Editing a nanobody against a YlxR domain protein

The target was a YlxR domain-containing protein from an unclassified Chloroflexota bacterium, possibly just one domain of it: MRPKHVPQRTCIACRSHDAKRGLVRVVRTTEGTVEVDETGKKNGRGAYLCRYRDCWEAGVARKALDNALKLQIDPESRARLKSYGESLPERSAADVEE

The starting design was a 122-residue nanobody: QVQLQESGGGLVQAGGSLRLSCAAAGRTSDINDVGWFRQAPGKEREFVGTMFLRLDAPYYADSVKGRFIISRDNAKNTVYLQMNSLKPEDTAVYYCAAEVNSDGSRRRYQYWGQGTQVTVSS

Computed backbone of the complex, before any changes:
């Protein structure tokens, strides 16, 4: 008998599943709109990105987010997603030592 | 499990170009992204940009955006940093680093190269 499966959220850009700052959910709602889901509670298909500017910019600029949400994201929604990502911090160089 | 080696550094005039290489060996299939960092004397190490390998997509810090280009050659397990329109403030030791998923680790980049010196003269 397999143990009960618990889904693991993974950033579509860096593939991290253990982000200290958490993952941000982007949702395609049941109405077909695409928006940031800060609480993670909105109904719909979701994809995750680290709360870091680099992951967000890369994930939003490429079709990876569209593929994960199974739709072509409209230009206005993509602009809003890019703007949200620009508010996020850069990764720090503080991780340069063991 | 992963070894990185930078190459291509040197002395160049302001306005010039250089291409750095980051060659990866070992368990290269485990690498999620390859980042570039630089450190000038007396300064903290600064993030330059990264290549997200699964997305085949680069990201650049604001200080280099439009001037630097990150690319890769999967067959050679190599990521490149093409530096154009170089300025004296780009003078630094440049490091590449690899991120591999690591449960329990607090560090995003677990593997680092030894660095390559880039010197941009006025």
């Amino acid at each position: 008998m397999r143990p009960k499966h618990v889904p693991q959220r993974t950033c579509i850009a860096c593939r991290s599943h253990d982000a200290k700052r958490g993952l941000v959910r982007v949702v395609r709602t049941t109405e077909g709109t695409v928006e940031v889901d800060e609480t993670g509670k909105k109904n719909g298909r979701g994809a995750y990105l680290c709360r870091y500017r680099d992951c967000w910019e890369a994930g939003v600029a490429r079709k990876a987010l569209d593929n994960a949400l199974k739709l072509q994201i409209d230009p206005e929604s993509r602009a809003r997603l890019k703007s949200y990502g620009e508010s996020l911090p850069e990764r720090s160089a503080a991780d340069v030592e063991e | 499990q992963v070894q990185l080696q930078e190459s291509g550094g040197g002395l160049v005039q302001a306005g010039g170009s250089l291409r750095l290489s980051c060659a990866a060996a070992g368990r290269t299939s485990d690498i999620n992204d390859v980042g570039w960092f630089r450190q000038a004397p007396g300064k903290e190490r600064e993030f330059v940009g990264t290549m997200f390998l699964r997305l085949d997509a680069p990201y650049y810090a604001d200080s280099v955006k439009g001037r630097f280009i990150i690319s890769r050659d999967n067959a050679k397990n190599t990521v490149y940093l093409q530096m154009n329109s170089l300025k004296p403030e780009d003078t630094a030791v440049y490091y590449c680093a690899a991120e591999v998923n690591s449960d329990g680790s607090r560090r995003r980049y677990q593997y680092w190269g030894q660095g390559t010196q880039v010197t941009v003269s006025s």

Nothing here was measured, and every structure and outcome is a computed prediction. Residues are numbered sequentially along each chain, not by an antibody scheme.

The nanobody began with CDR2 laid across a target helix and a neighboring loop. Its F52 sat against target A13, C14, D54, C55 and A58, with binder L55 alongside and Y59 hydrogen-bonded to target E90. From CDR1, N32 hydrogen-bonded to the backbone of target C14, and from CDR3, R108 formed a salt bridge with target D54. A script chose the edits, and each round was compared with the best design so far, the baseline.

1. If I had to sum up the prediction for D56→E/Y59→H in a word, it'd be better. Like the tyrosine, H59 hydrogen-bonded to target E90, and it added a bond to target E57, plausibly because its two ring nitrogens suit this acidic patch. Position 56 lost its backbone hydrogen bond to target R62, while binder L55 gained contact with target A64. Neither edit was tested alone, and both went into the baseline.

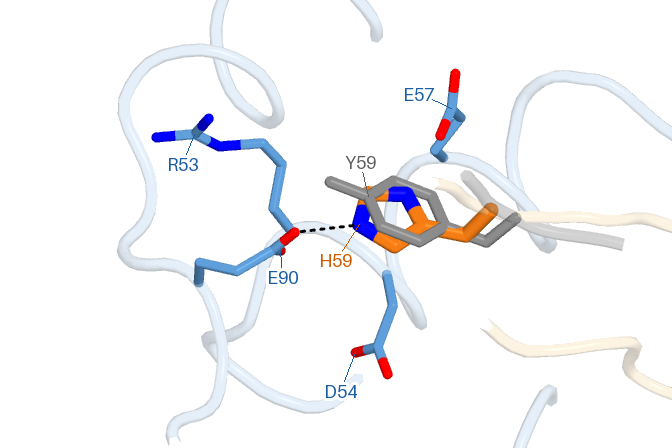
Y59→H beside target R53, D54, E57 and E90, with the old side chain gray, the new one orange and target residues blue. Each close-up shows one of several predicted models, with close polar atoms joined by dashes; some don't hold up in repeat predictions, and the text doesn't count them.

2. Against the target, the F52→Y/P58→F variant was predicted to perform worse than the baseline. The tyrosine kept the phenylalanine's contacts and added hydrogen bonds to target D54 and C55, while binder position 58 only grazed target E57 either way. Binder N101 lost contact with target R15, but the contacts offered no clear explanation.

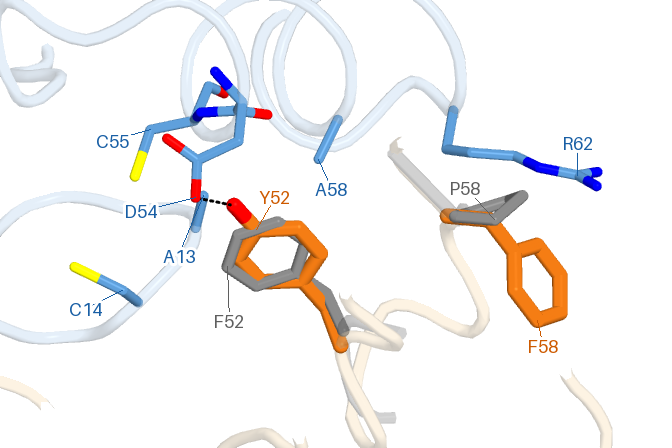
F52→Y/P58→F with target A13, C14, D54, C55, A58 and R62.

3. Computed against the baseline, L55→F/A57→L came out strongly negative for binding. Binder L55 had nestled among target A13, A58 and A64, with A57 against target A58 and R62. The variant could not be placed reliably, perhaps in part because a phenyl ring fitted those alanines less well than leucine.

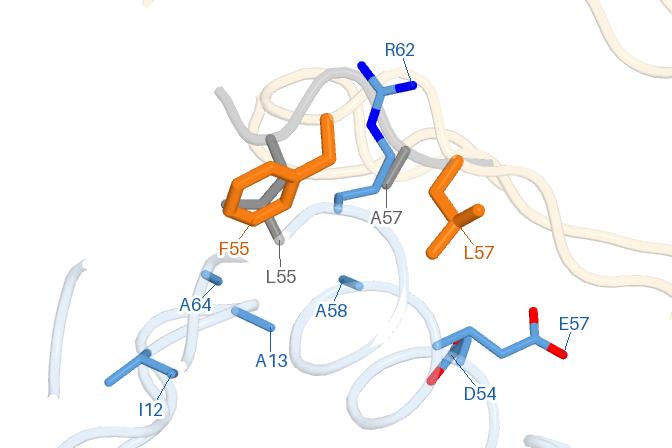
L55→F/A57→L near target A13, A58, R62 and A64.

4. With R108→E, the binder was predicted to bind much less readily. In this baseline the arginine lay against target E98, and the variant had no dependable pose. Placing one glutamate near another may have caused repulsion, at least with CDR3 arranged as it was here.

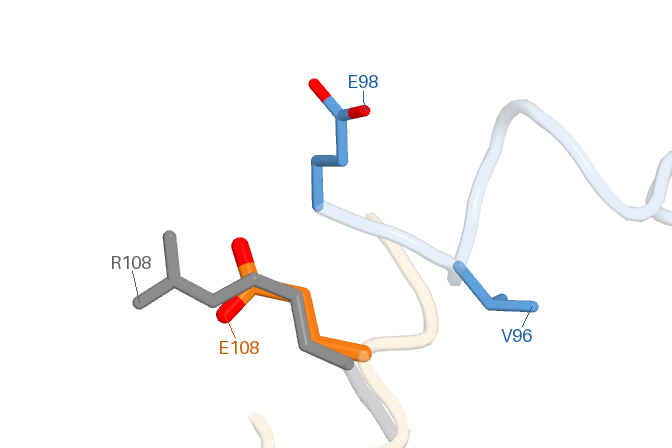
R108→E laid onto the baseline pose, beside target V96 and E98.

5. In the event of F52→R, affinity was expected to drop sharply. No convincing complex emerged to replace the one in which F52 bridged the target's A13–C14 loop and the helix bearing C55 and A58. This lone edit suggested that the largely nonpolar spot preferred a flat ring to a flexible, charged chain, even with target D54 nearby.

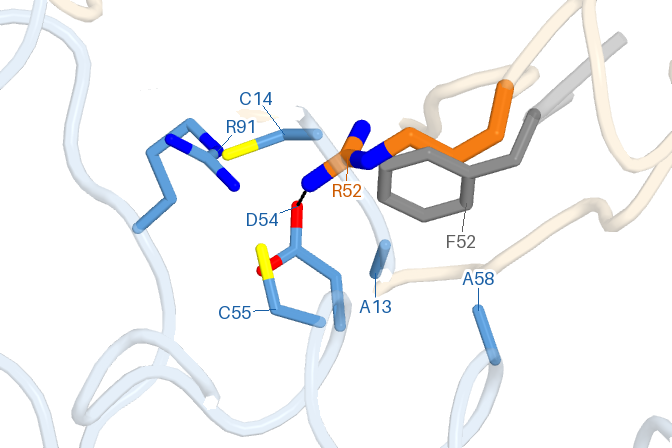
F52→R among target A13, C14, D54, C55, A58 and R91.

6. In a word, the prediction for R107→W was neutral. The arginine had made a salt bridge with target D54 but also sat near the positive target R91. Tryptophan gave up both charge interactions, stayed against target C14 and R91, and reached target S16 and V96. The gains and losses may have canceled, and the baseline kept R107.

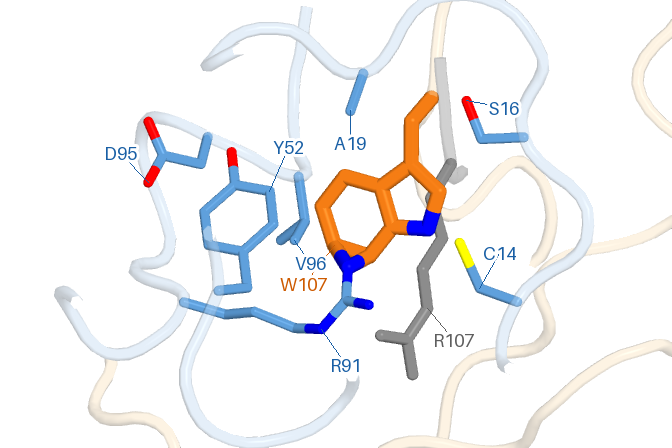
R107→W with target C14, S16, R91 and V96.

7. The F52→K/S105→W variant performed worse than the baseline in the prediction. K52 formed a salt bridge with target D54, but lost the ring's contacts with target A13 and A58 and approached the like-charged target R91. W105 leaned on target K20, where serine had only skimmed the nearby loop. The salt bridge may not have repaid the lost packing, though either edit could have contributed.

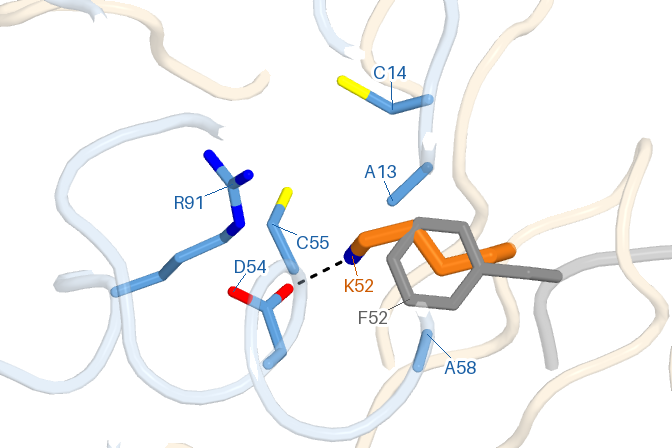
F52→K among target A13, C14, D54, C55, A58 and R91.

8. Set against the baseline, L55→I/H59→Y was computed to be negative for binding. The nanobody took a different pose, in which I55 lacked leucine's contact with target A64 and its backbone hydrogen bond to target R62. The restored Y59 bonded to target D54 in place of target E57 and E90. With the whole binder moved, neither edit could be singled out.

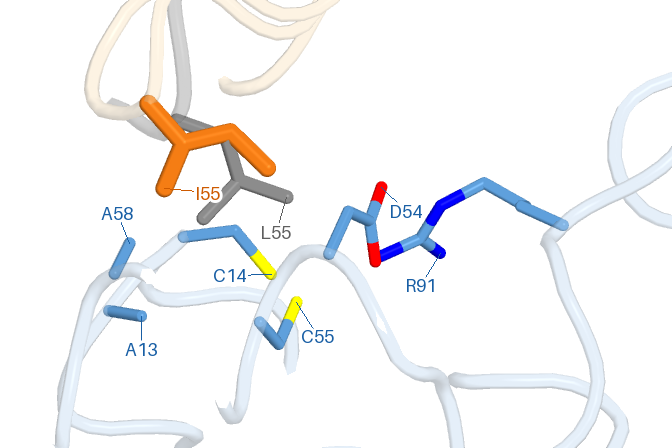
L55→I with the old binder laid onto the new pose, near target A13, C14, D54 and A58.

9. Carrying L55→F/A57→G, the binder was modelled as binding less readily. F55 still touched target A13 and A64 but lost target A58 and the backbone bond to target R62. Glycine, having no side chain, gave up most of what A57 had touched. Thinner packing along the target helix was a plausible cause.

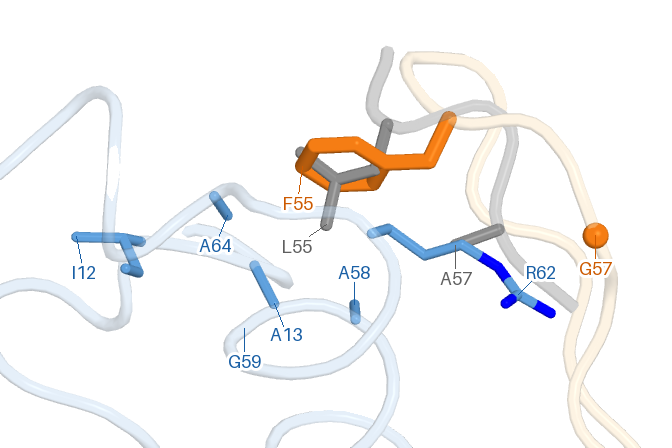
L55→F/A57→G near target A13, A58, R62 and A64.

10. Given Y109→W, predicted affinity fell steeply. Binder Y109 had rested on target V96, with a hydrogen bond joining their backbones, and the variant found no trustworthy pose. Tryptophan has the same backbone groups, so its bulkier ring or missing hydroxyl was the likelier problem.

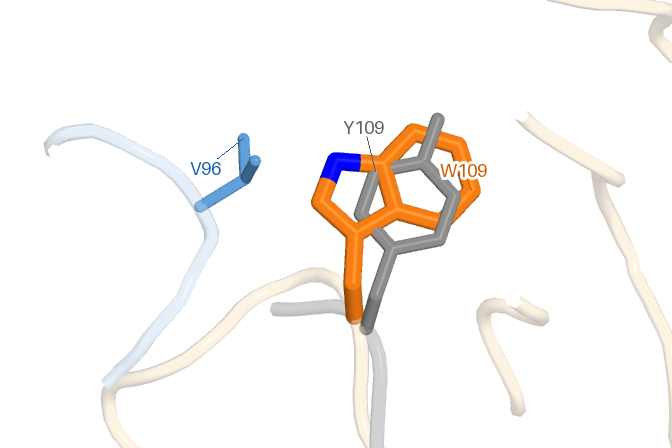
Y109→W laid onto the baseline pose, beside target V96.

11. If I had to sum up R108→M/Y109→L, the computed verdict would be much worse. The original side chains had touched target E98 and V96, respectively. The variant docked differently, with M108 against target G44 and L109 making no consistent contact, which suggested that the pair had helped orient the binder on the target's C-terminal end.

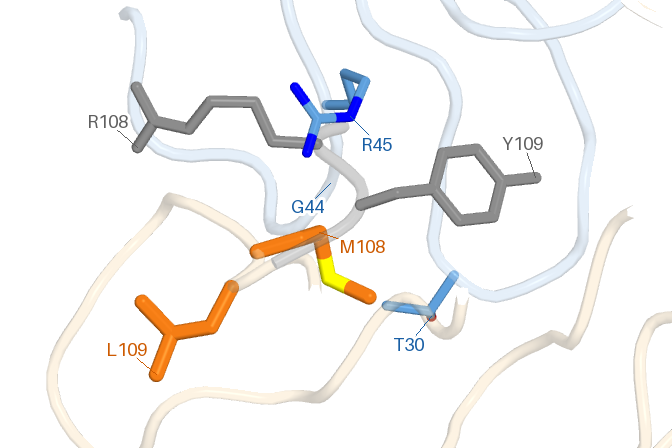
R108→M/Y109→L with the old binder laid onto the new pose, near target T30, G44 and R45.

12. Against the target, the Y109→D variant was predicted to do far worse than the baseline. It yielded no reliable complex. A short, charged aspartate is a poor partner for the nonpolar target V96, and together with the tryptophan result, this pointed to a fairly specific preference for tyrosine.

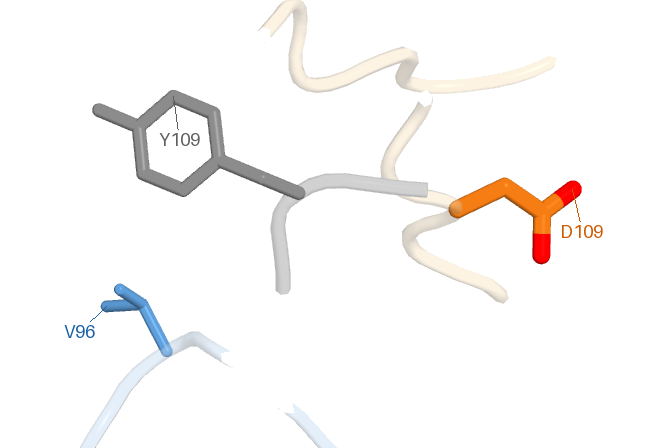
Y109→D laid onto the baseline pose, beside target V96.

13. The computed comparison of F52→W/L55→Y with the baseline was heavily negative for binding. Binder F52 and L55 had shared the surface formed by target A13 and A58. Enlarging both may have overcrowded it, though there was no credible pose in which to check.

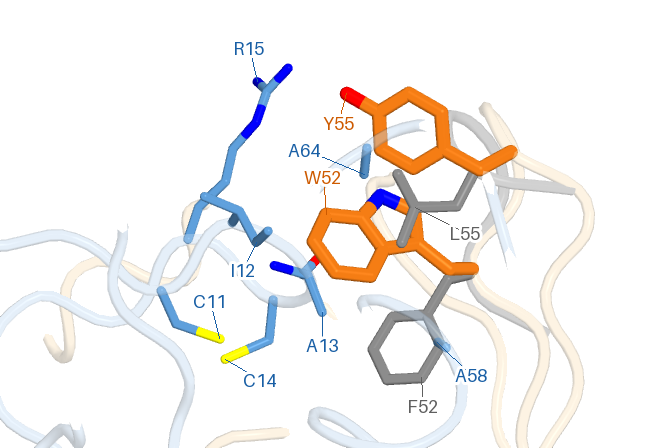
F52→W/L55→Y laid onto the baseline pose, near target A13, C14, A58 and A64.

14. With A57→Y, the binder was predicted to bind more readily. Alanine had touched only target A58 and R62, whereas tyrosine also covered target E57 and A61 and hydrogen-bonded to that glutamate. A ring with a polar tip seemed well matched to a helix face that mixes alanines with charged residues. Elsewhere, binder L55 and E56 gained contacts with target R62, and R108 regained its salt bridge with target D54. The edit joined the baseline.

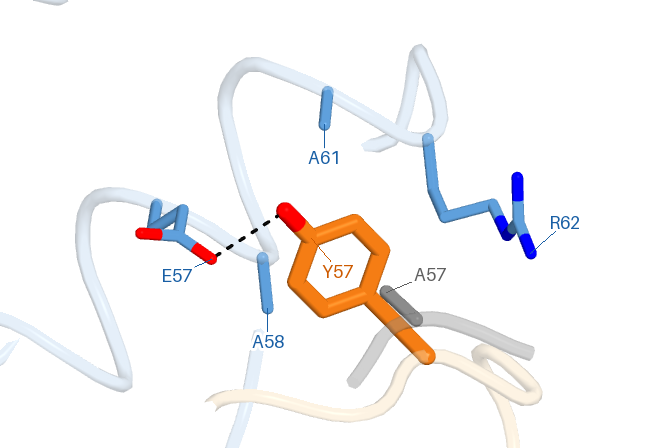
A57→Y against target E57, A58, A61 and R62.

15. In the event of R54→E/Y57→E, affinity was expected to decrease greatly. The new glutamates formed salt bridges with target R15 and R62, respectively. However, the binder lost R54's hydrogen bond to the backbone of target I12, Y57's hold on target E57 and A61, and R108's bridge to target D54. Matching charges apparently could not make up for those losses.

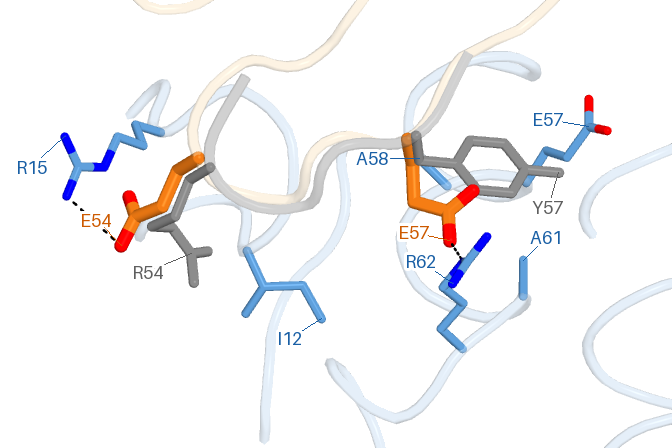
R54→E/Y57→E with target I12, R15, E57, A58, A61 and R62.

16. My one-word summary of the prediction for S102→L/G104→L would be neutral. Both original residues had merely brushed target H17. L104 settled against target S16 and H17 while L102 stayed peripheral, and packing was lost between binder L55 and target R62 and between binder Y109 and target V96. Greasy side chains probably had little to gain on this polar loop, and neither was kept.

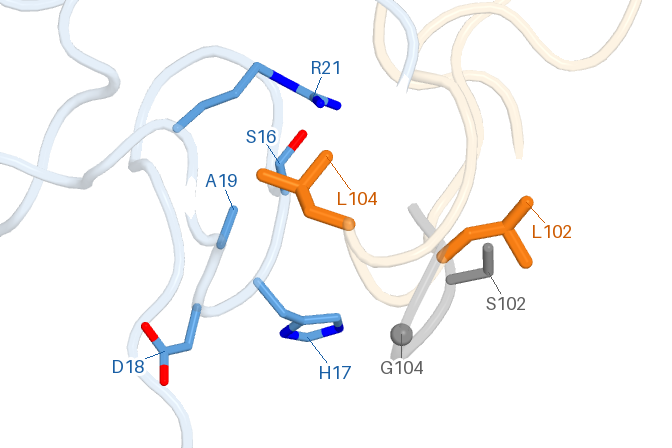
S102→L/G104→L with the old binder laid onto the new pose, near target S16, H17 and D18.

17. The F52→V/L55→I variant performed far worse than the baseline when modelled. Valine did not reach target C55 or A58 as the ring had, and isoleucine lost target A64 and the backbone bond to target R62. The pose shifted, and salt bridges to target R53 and D54 disappeared. These beta-branched side chains likely lacked the reach and shape to fill the site.

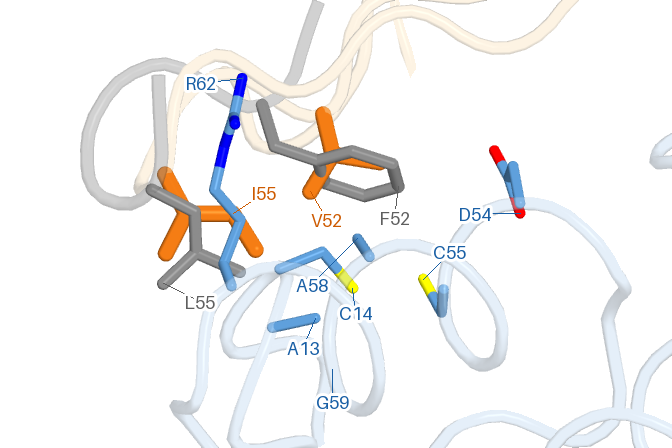
F52→V/L55→I among target A13, C14, D54, C55, A58 and R62.

18. Computed against the baseline, D33→T/R108→E came out positive for binding. T33 rested on target C14, which aspartate had hardly reached. R108 had bridged to target D54 while sitting near the positive target R91. E108 paired with that arginine instead and hydrogen-bonded to target Y52 and the backbone of target K20. Since R108→E alone had fared so badly in round 4, its effect probably depended on binder T33, Y57 or both. Both edits were kept.

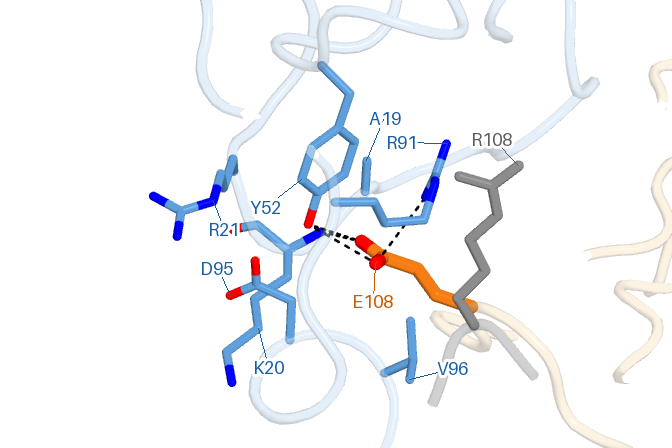
R108→E with target K20, Y52, R91 and V96.

The best design carried D33→T/D56→E/A57→Y/Y59→H/R108→E and was predicted to be far better than the start, with a confidently modelled interface: QVQLQESGGGLVQAGGSLRLSCAAAGRTSDINTVGWFRQAPGKEREFVGTMFLRLEYPHYADSVKGRFIISRDNAKNTVYLQMNSLKPEDTAVYYCAAEVNSDGSRREYQYWGQGTQVTVSS

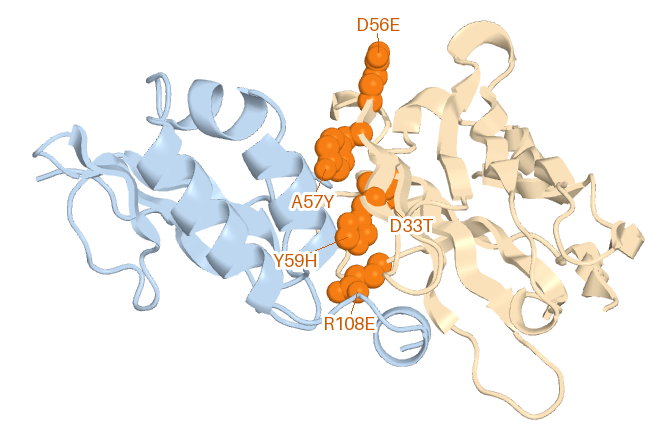
The whole final complex, with the target pale blue, the binder pale orange and side chains that differ from the start as orange spheres.

For this target, the predictions favor a binder with a closely fitted nonpolar center in CDR2: phenylalanine at 52 between the target's A13–C14 loop and its helix, and leucine at 55 among target A13, A58 and A64. Beside that center they favor rings that can hydrogen-bond, with tyrosine at 57 reaching target E57 and histidine at 59 reaching target E57 and E90. Of the retained edits, only A57→Y showed its benefit in isolation.

In CDR3, the predictions favor tyrosine at 109 against target V96. They also favor glutamate at 108 facing target R91, though that was seen only alongside binder T33 and Y57. Binder positions 102, 104 and 107 accepted hydrophobic replacements without a net gain.

The predictions argue against changing the size, branching or charge of binder F52, L55 or Y109, since every variant that altered one fared worse, albeit often with a second edit present. They also argue against trading ring packing for a salt bridge, or assuming that a charge swap will behave the same way once other positions have changed.